The starting design was a nanobody that sat against a largely helical face of a TerB family tellurite resistance protein. All structures and effects on binding described here were computed, and none was measured.

Target sequence: MSTRKEKLSILSEMIAFARVDNTIKDEEYVFLQSVAQQLDVDEETFDSLFNEKVEHIIPKSQADRILQFHRLVLLMNVDNKQDLLEISRIHNIGLSMGLPPSAIEQVLSIMHKYPNKIVPPNVLIEIFKAHYN

Starting nanobody: EVQLVESGGGLVQPGGSLTLSCAASGSTSNIQIMAWYRQAPGKKRELVAGIRESGTAYYMDSVKGRFTISRDNAKNSVYLQMNSLRAEDTAVYYCAAVQLLEIPLVRRYWGQGTLVTVSS

This is the structural model for those sequences.
């Protein structure tokens, strides 16, 4: 269960990841807007995050950290284009949340085997479980 | 699937005006963004203007104040009013649509393009 501040931090981090030269791709905007809806953050508040600074909050539980990592992988892959810089950035974000490096690397390696590079949640969970043992 | 059909291109003199239209057909639910791109010979395709389902519009700097994008959600159509046209606006103009199918699936669609030539 996430507080409003945590939900805004989640979205702000994703916006910062997607931005290049203060711009965001339309596909990324549409995906981010859908995440905002799932988090019960209205459109006006979501749009304000593009111009407002919010407190950065690393998710408290490992489950929430894995979920945020998954959101970022989905965001990176939303236009079906691969960018080595984006892969390096998402790897570093996963490390900064304390996720196991080997699990991060496995997810980023196997995602190419799935349609649209969408790793199913159950596969993601299995990878992280194996690397925490 | 979504199909996009552009119309309204043609030959126009510098300083003239044109209106481009694009209609979406097929499975058109949840088209969140409609946009116009253009591509001049030998150049990369570039965003000209886009408009969200909410009606919020955005433009590249070189067309601000000259071009106006608008959208009719009931008709799944987008329009580009181009005024004060310059030779540099000569390009093939492409309609684009971005659809949310189901989370996390987002699809982009392109029209076949309509030629705009600005020449004296």
């Amino acid at each position: 269960m996430s507080t409003r501040k945590e939900k805004l931090s989640i979205l702000s981090e994703m916006i910062a990841f997607a931005r290049v030269d203060n711009t965001i791709k339309d596909e990324e905007y549409v995906f981010l807007q859908s995440v905002a809806q799932q988090l019960d953050v209205d459109e006006e508040t979501f749009d304000s995050l593009f111009n407002e600074k919010v407190e950065h909050i690393i998710p408290k539980s490992q489950a929430d950290r894995i979920l945020q990592f998954h959101r970022l992988v989905l965001l990176m892959n939303v236009d079906n284009k691969q960018d080595l810089l984006e892969i390096s950035r998402i790897h570093n974000i996963g490390l900064s949340m304390g996720l196991p490096p080997s699990a991060i690397e496995q997810v980023l390696s196997i995602m190419h085997k799935y349609p649209n590079k969408i790793v199913p949640p159950n596969v993601l969970i299995e990878i992280f479980k194996a690397h925490y043992n | 699937e979504v199909q996009l059909v552009e119309s309204g291109g043609g030959l126009v003199q510098p300083g003239g005006s044109l209106t481009l239209s694009c209609a979406a057909s097929g499975s058109t639910s949840n088209i969140q963004i409609m946009a116009w791109y253009r591509q001049a010979p030998g150049k990369k395709r570039e965003l000209v203007a886009g408009i969200r389902e909410s009606g919020t519009a955005y433009y590249m700097d070189s067309v601000k104040g000259r071009f106006t994008i608008s959208r009719d959600n009931a008709k799944n159509s987008v329009y580009l009013q181009m005024n004060s046209l310059r030779a540099e606006d000569t390009a093939v103009y492409y309609c684009a649509a971005v659809q949310l199918l189901e989370i996390p699936l987002v699809r982009r669609y392109w029209g076949q393009g309509t030629l705009v030539t600005v020449s004296s």

Residues are numbered sequentially along each chain, not by an antibody scheme. In the binder's CDR1, Q32 and I33 rested on target V30, with I33 also meeting D26. In CDR2, R52 formed a hydrogen bond with target Y29 and a salt bridge with D47, while binder Y58 hydrogen-bonded to target D26.

CDR3 supplied the rest. Its V98 and V106 lay against target E27 and V30, its L100 and I103 against target S34, and its P104 and L105 against target I118. Binder P104 and V106 also met target F31, and binder R108 paired with the acidic target residues D26 and E27.

## Design 1: I33N+I103P

The predicted verdict on I33N+I103P was reduced binding. Binder N33 kept the contact with target V30 but lost D26, and binder P103 only grazed target S34 and Q38, where isoleucine had packed. Either loss of packing could have been responsible. The starting sequence remained the working design.

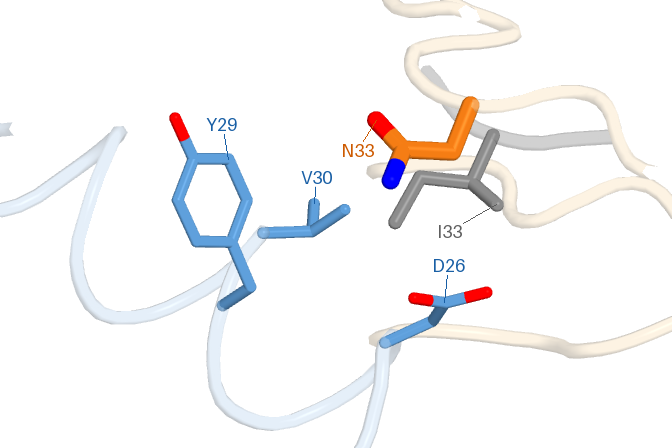
I33N beside target D26, Y29 and V30, with the old side chain in gray, the new one in orange and target residues in blue. The close-ups each come from a single predicted structure, whose polar contacts are dashed; some don't hold up in repeat predictions, and the text doesn't count them.

## Design 2: R52I

R52I read as a probable large loss in predicted affinity. Arginine had engaged target Y29 and D47, whereas the variant could not be placed reliably. A short hydrocarbon side chain can supply neither a hydrogen bond nor a salt bridge, which plausibly explained the loss.

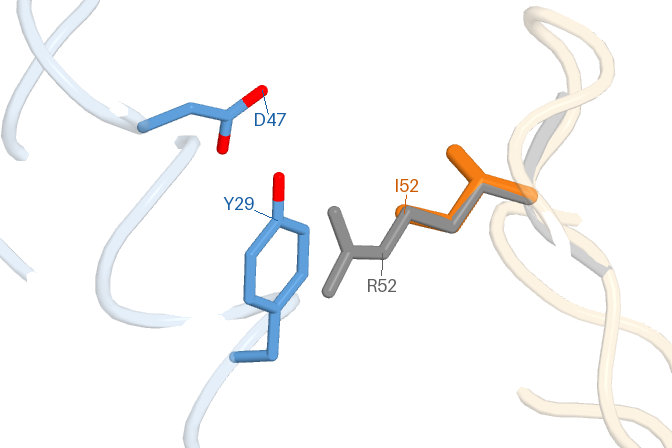
R52I laid onto the earlier pose, near target Y29 and D47.

## Design 3: L100R

In silico, the affinity of the L100R variant improved greatly over the working design. Leucine had packed against target S34 alone. Arginine covered both V30 and S34, and binder I103 gained contact with target F31. No salt bridge appeared, so the benefit may have come from the long, flexible side chain lying along a turn of the helix. L100R was carried forward into the working design.

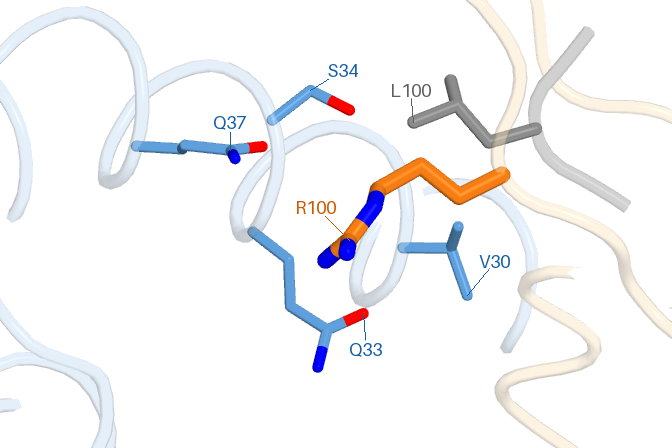
L100R beside target V30, Q33, S34 and Q37.

## Design 4: R52Q

Versus the working design, R52Q was predicted to bind far worse. In this background, binder R52 had packed against target Y29. Glutamine instead met target D26 and V30, and the nanobody adopted a different pose. This suggested that arginine helped set the binder's orientation in a way that a shorter, neutral side chain could not.

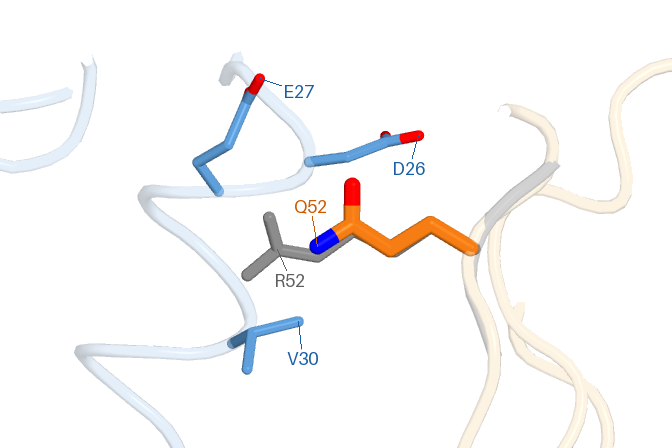
R52Q near target D26, E27 and V30, with the old binder laid onto the new pose.

## Design 5: R100H+L105Y

Introducing R100H+L105Y brought a steep decline in modelled binding. Histidine retained target S34 but gave up V30. Tyrosine packed against target I118, which leucine had only brushed in the working design, while binder P104 lost target F31. The added packing apparently failed to offset the losses, although the two mutations could not be judged separately.

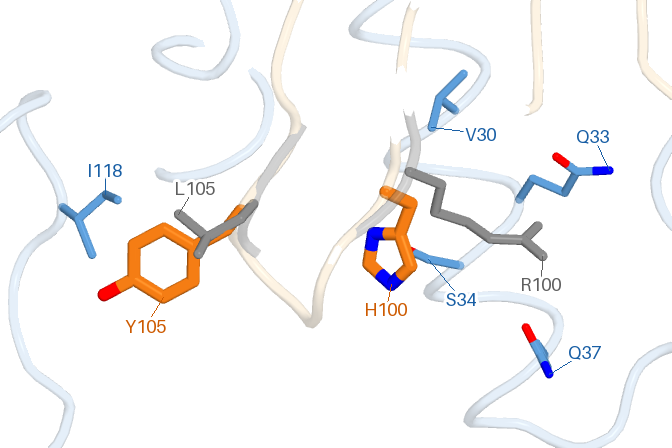
R100H+L105Y with target V30, Q33, S34, Q37 and I118.

## Design 6: R100Y

Under R100Y, interaction with the target was expected to be strongly disfavoured. Arginine had spanned target V30 and S34, but no dependable pose emerged with tyrosine. A rigid ring may have been less able to follow the helix surface, though there were no reliable contacts to confirm this.

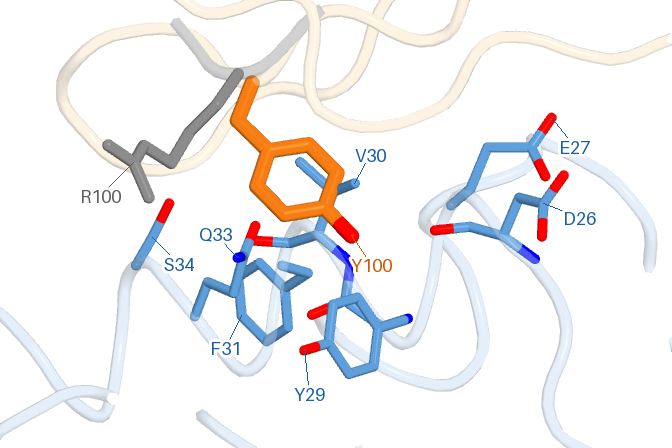
R100Y superimposed on the earlier pose, with target residues including V30, Q33 and S34.

## Design 7: Y58N

The computed verdict on Y58N was sharply reduced binding. Tyrosine had donated a hydrogen bond to target D26, whereas asparagine made no lasting contact. Asparagine can also donate hydrogen bonds, so the likely problem was reach: its amide lies much closer to the backbone than a tyrosine hydroxyl does.

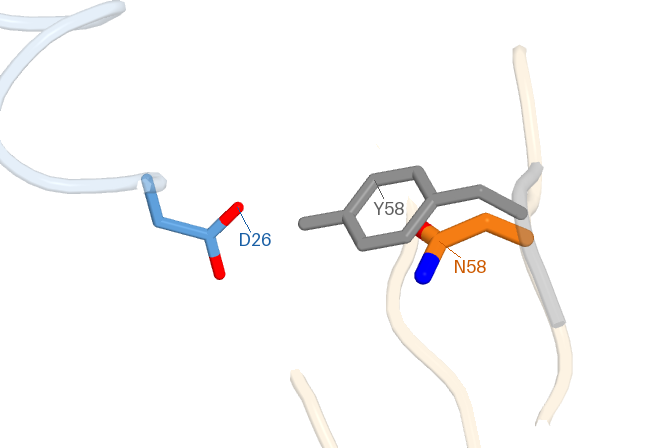
Y58N and target D26.

## Design 8: I33E+V98H

The prediction for I33E+V98H pointed to a large loss in affinity. Both original side chains had rested on target D26 and V30, with valine also meeting E27, and the variant had no trustworthy placement. Glutamate may have been repelled by the acidic patch, or histidine may have crowded it.

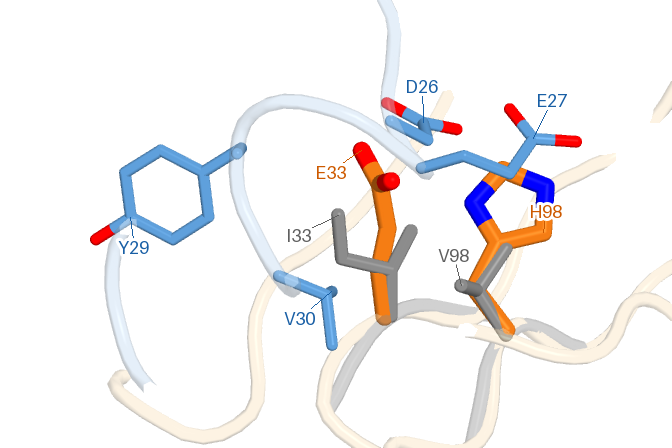
I33E+V98H laid onto the earlier pose, near target D26, E27, Y29 and V30.

## Design 9: Y58H+L101H

In silico, the affinity of Y58H+L101H declined relative to the working design. The hydrogen bond from binder position 58 to target D26 gave way to a glancing contact. Binder H101 just brushed target S34, where leucine had made no stable contact, and binder I103 lost target F31. Insufficient reach at position 58 was again plausible, but the second mutation could have contributed.

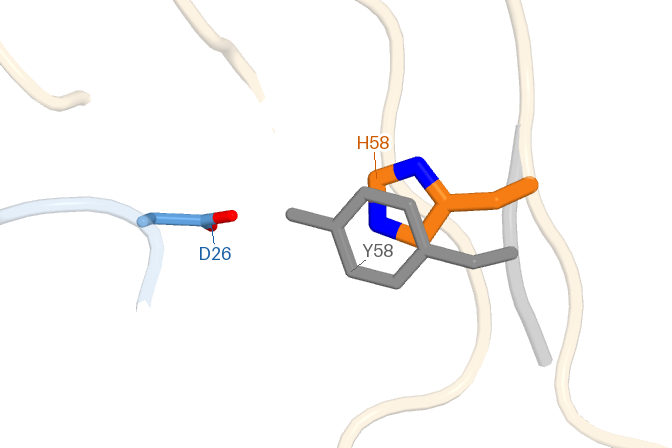
Y58H and target D26.

## Design 10: R100W

Against the working design, R100W was modelled as binding far worse. Tryptophan lay on target S34 and Q37 instead of V30 and S34, and binder I103 lost target F31. Both contacts that had arrived with L100R thus disappeared, suggesting that bulk alone could not replace arginine.

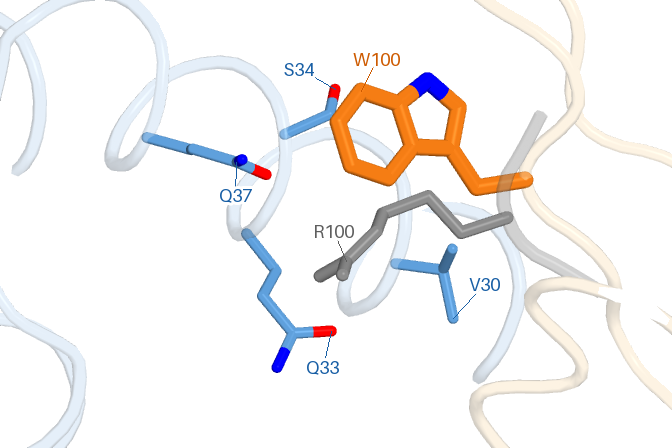
R100W beside target V30, Q33, S34 and Q37.

## Design 11: Y58R+I103F

Introducing Y58R+I103F gave an improvement in predicted binding. Binder R58 replaced the hydrogen bond to target D26 with a salt bridge. Binder I103 had contacted target F31, S34, V35 and Q38; phenylalanine kept F31 and Q38 and reached L74. Binder R52 also regained its hydrogen bond to target Y29.

Charge pairing and aromatic packing in a hydrophobic patch were both plausible benefits, but neither mutation was tested alone. Both joined L100R in the working design.

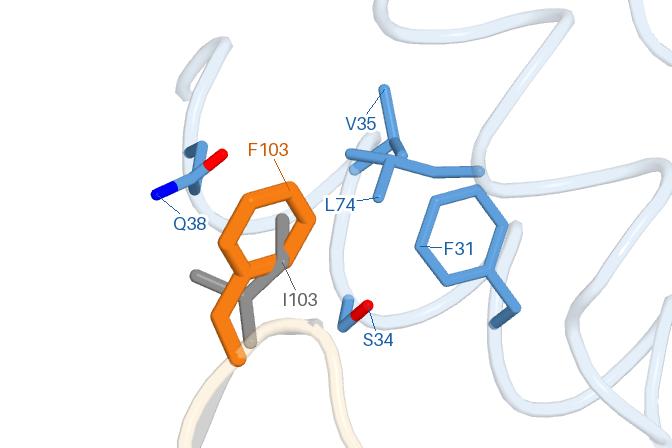
I103F among target F31, S34, V35, Q38 and L74.

## Design 12: R108K

With R108K, the computed interaction was essentially unaffected. Arginine had formed salt bridges with target D26 and E27, while lysine kept the bridge and packing to E27 alone. A positive charge beside E27 appeared sufficient, perhaps because binder R58 already paired with target D26. The working design retained R108.

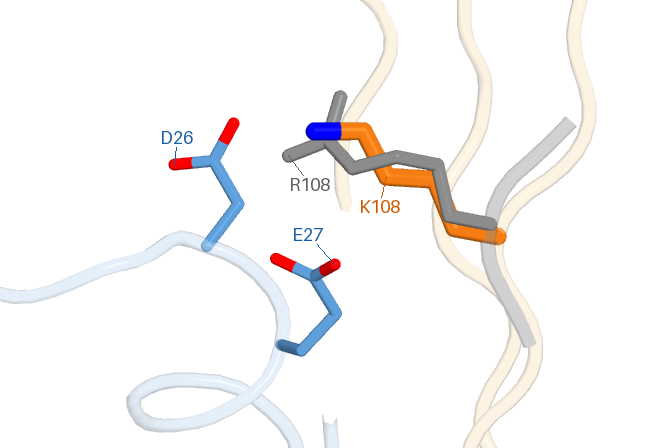
R108K beside target D26 and E27.

## Design 13: V106L

For V106L, the modelled verdict was reduced binding. Leucine met the same target residues as valine: E27, V30, F31 and V78. Nearby, binder F103 gained target V35, but binder V98 lost target D26 and binder P104 lost target F31. The extra carbon may have displaced its neighbours in a site that valine already filled.

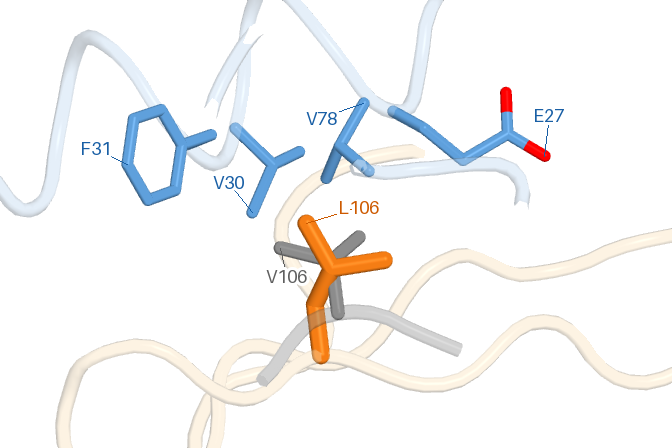
V106L among target E27, V30, F31 and V78.

## Design 14: R52Y+R108E

R52Y+R108E read as a probable heavy loss in computed affinity. Binder R52 had engaged target Y29 and D47, and binder R108 had paired with target D26 and E27. With both replaced, the pose was uncertain. Glutamate facing two acidic residues was likely to be repelled, but earlier substitutions at position 52 had been costly on their own.

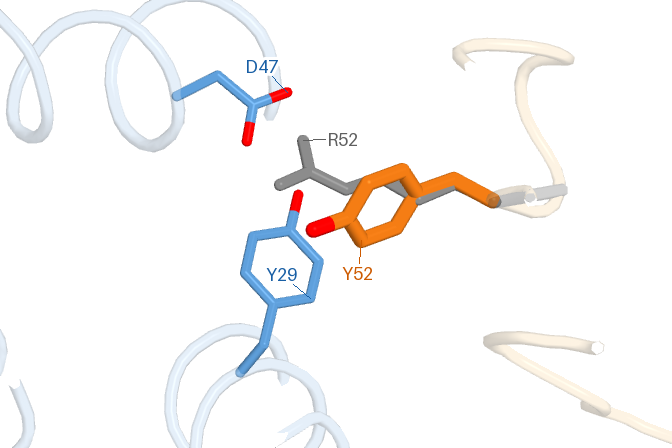
R52Y superimposed on the earlier pose, near target Y29 and D47.

## Design 15: V98P

In silico, the affinity of V98P fell far below that of the working design. Valine had packed against target D26, E27 and V30, and the variant found no convincing pose. Proline restricts the backbone and lacks an amide hydrogen, so it may have distorted the base of CDR3.

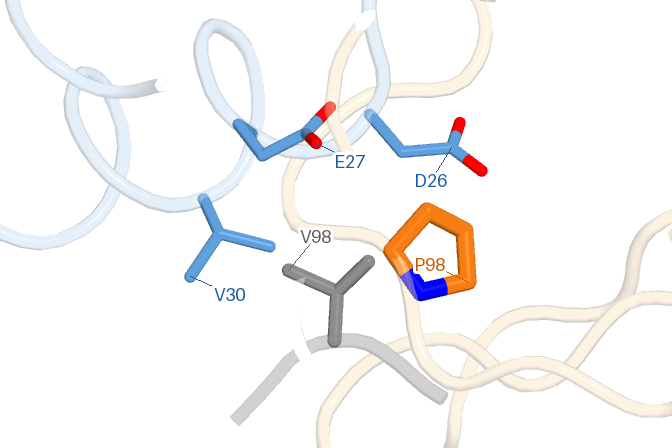
V98P laid onto the earlier pose, near target D26, E27 and V30.

## Design 16: F103L+V106S

Versus the working design, F103L+V106S was predicted to bind far worse. Leucine contacted target F31 and S34, giving up Q38 and L74. Serine only skimmed target E27 and V30, leaving F31 and V78.

Elsewhere, binder I33 gained target Y29, and binder R100 hydrogen-bonded to target Q37. However, binder R52 lost its hydrogen bond, and binder V98 and R108 lost packing on target D26 and E27, respectively. Poorer coverage of the hydrophobic patch was the likely cause, with each mutation's share unresolved.

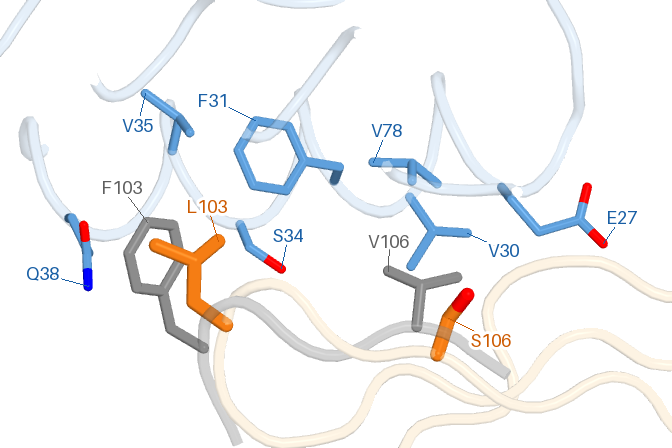
F103L+V106S with target E27, V30, F31, S34, V35, Q38 and V78.

## Design 17: V98K

Under V98K, binding was expected to be strongly disfavoured. Valine had fitted against target D26, E27 and V30, whereas the lysine variant could not be positioned with confidence. Although a positive charge might seem suited to those acidic neighbours, a compact shape probably mattered more here.

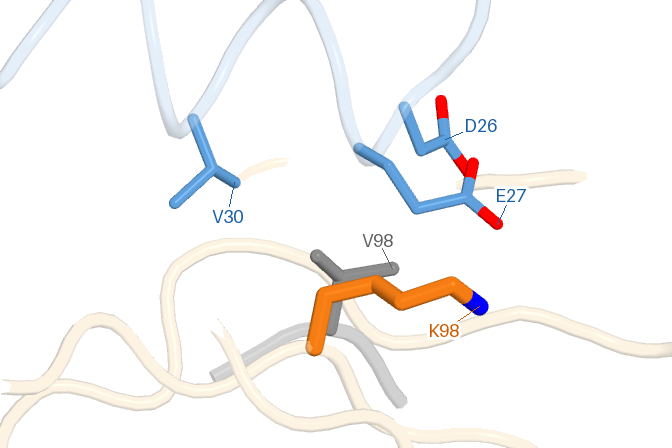
V98K superimposed on the earlier pose, near target D26, E27 and V30.

## The final design

The best design of the series was Design 11, which carried Y58R+L100R+I103F. It had a confidently modelled interface and was predicted to bind far better than the start.

Final nanobody: EVQLVESGGGLVQPGGSLTLSCAASGSTSNIQIMAWYRQAPGKKRELVAGIRESGTARYMDSVKGRFTISRDNAKNSVYLQMNSLRAEDTAVYYCAAVQRLEFPLVRRYWGQGTLVTVSS

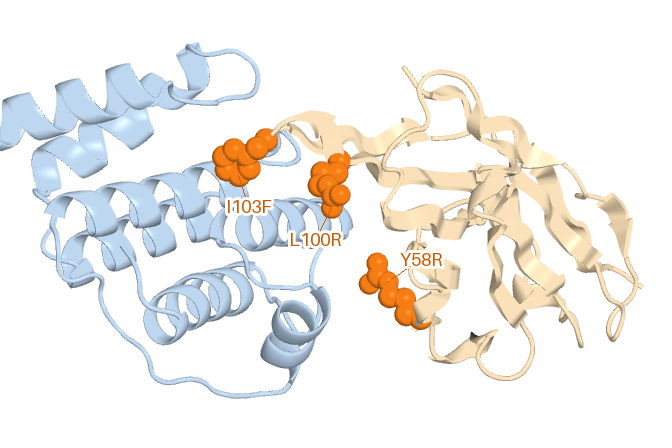
The final complex, with the target in pale blue, the binder in pale orange and side chains that differ from the start as orange spheres.

## What this target wants from a binder

The predictions favoured long, positively charged side chains facing the target's acidic residues: binder R52 at target D47 and Y29, binder R58 at target D26, and binder R108 at target D26 and E27. Lysine served about equally well at position 108. At binder position 100, arginine lying across target V30 and S34 was strongly preferred to leucine, tyrosine or tryptophan.

They also favoured closely fitted nonpolar side chains. Binder F103, P104 and V106 together covered target F31, L74, V78 and I118, while binder I33 and V98 rested on target D26 and V30. The support for binder F103 and R58 came from their introduction as a pair.

On the binder, the predictions argued against replacing R52, shortening the side chain at 58, placing a ring at 100, putting proline or lysine at 98, and enlarging V106. Acidic residues at 33 or 108 and serine at 106 also fared poorly, though only in combination with other mutations. Overall, the favoured binder reached the acidic groups with flexible, positive side chains and kept compact hydrophobic ones where it lay close against the helix.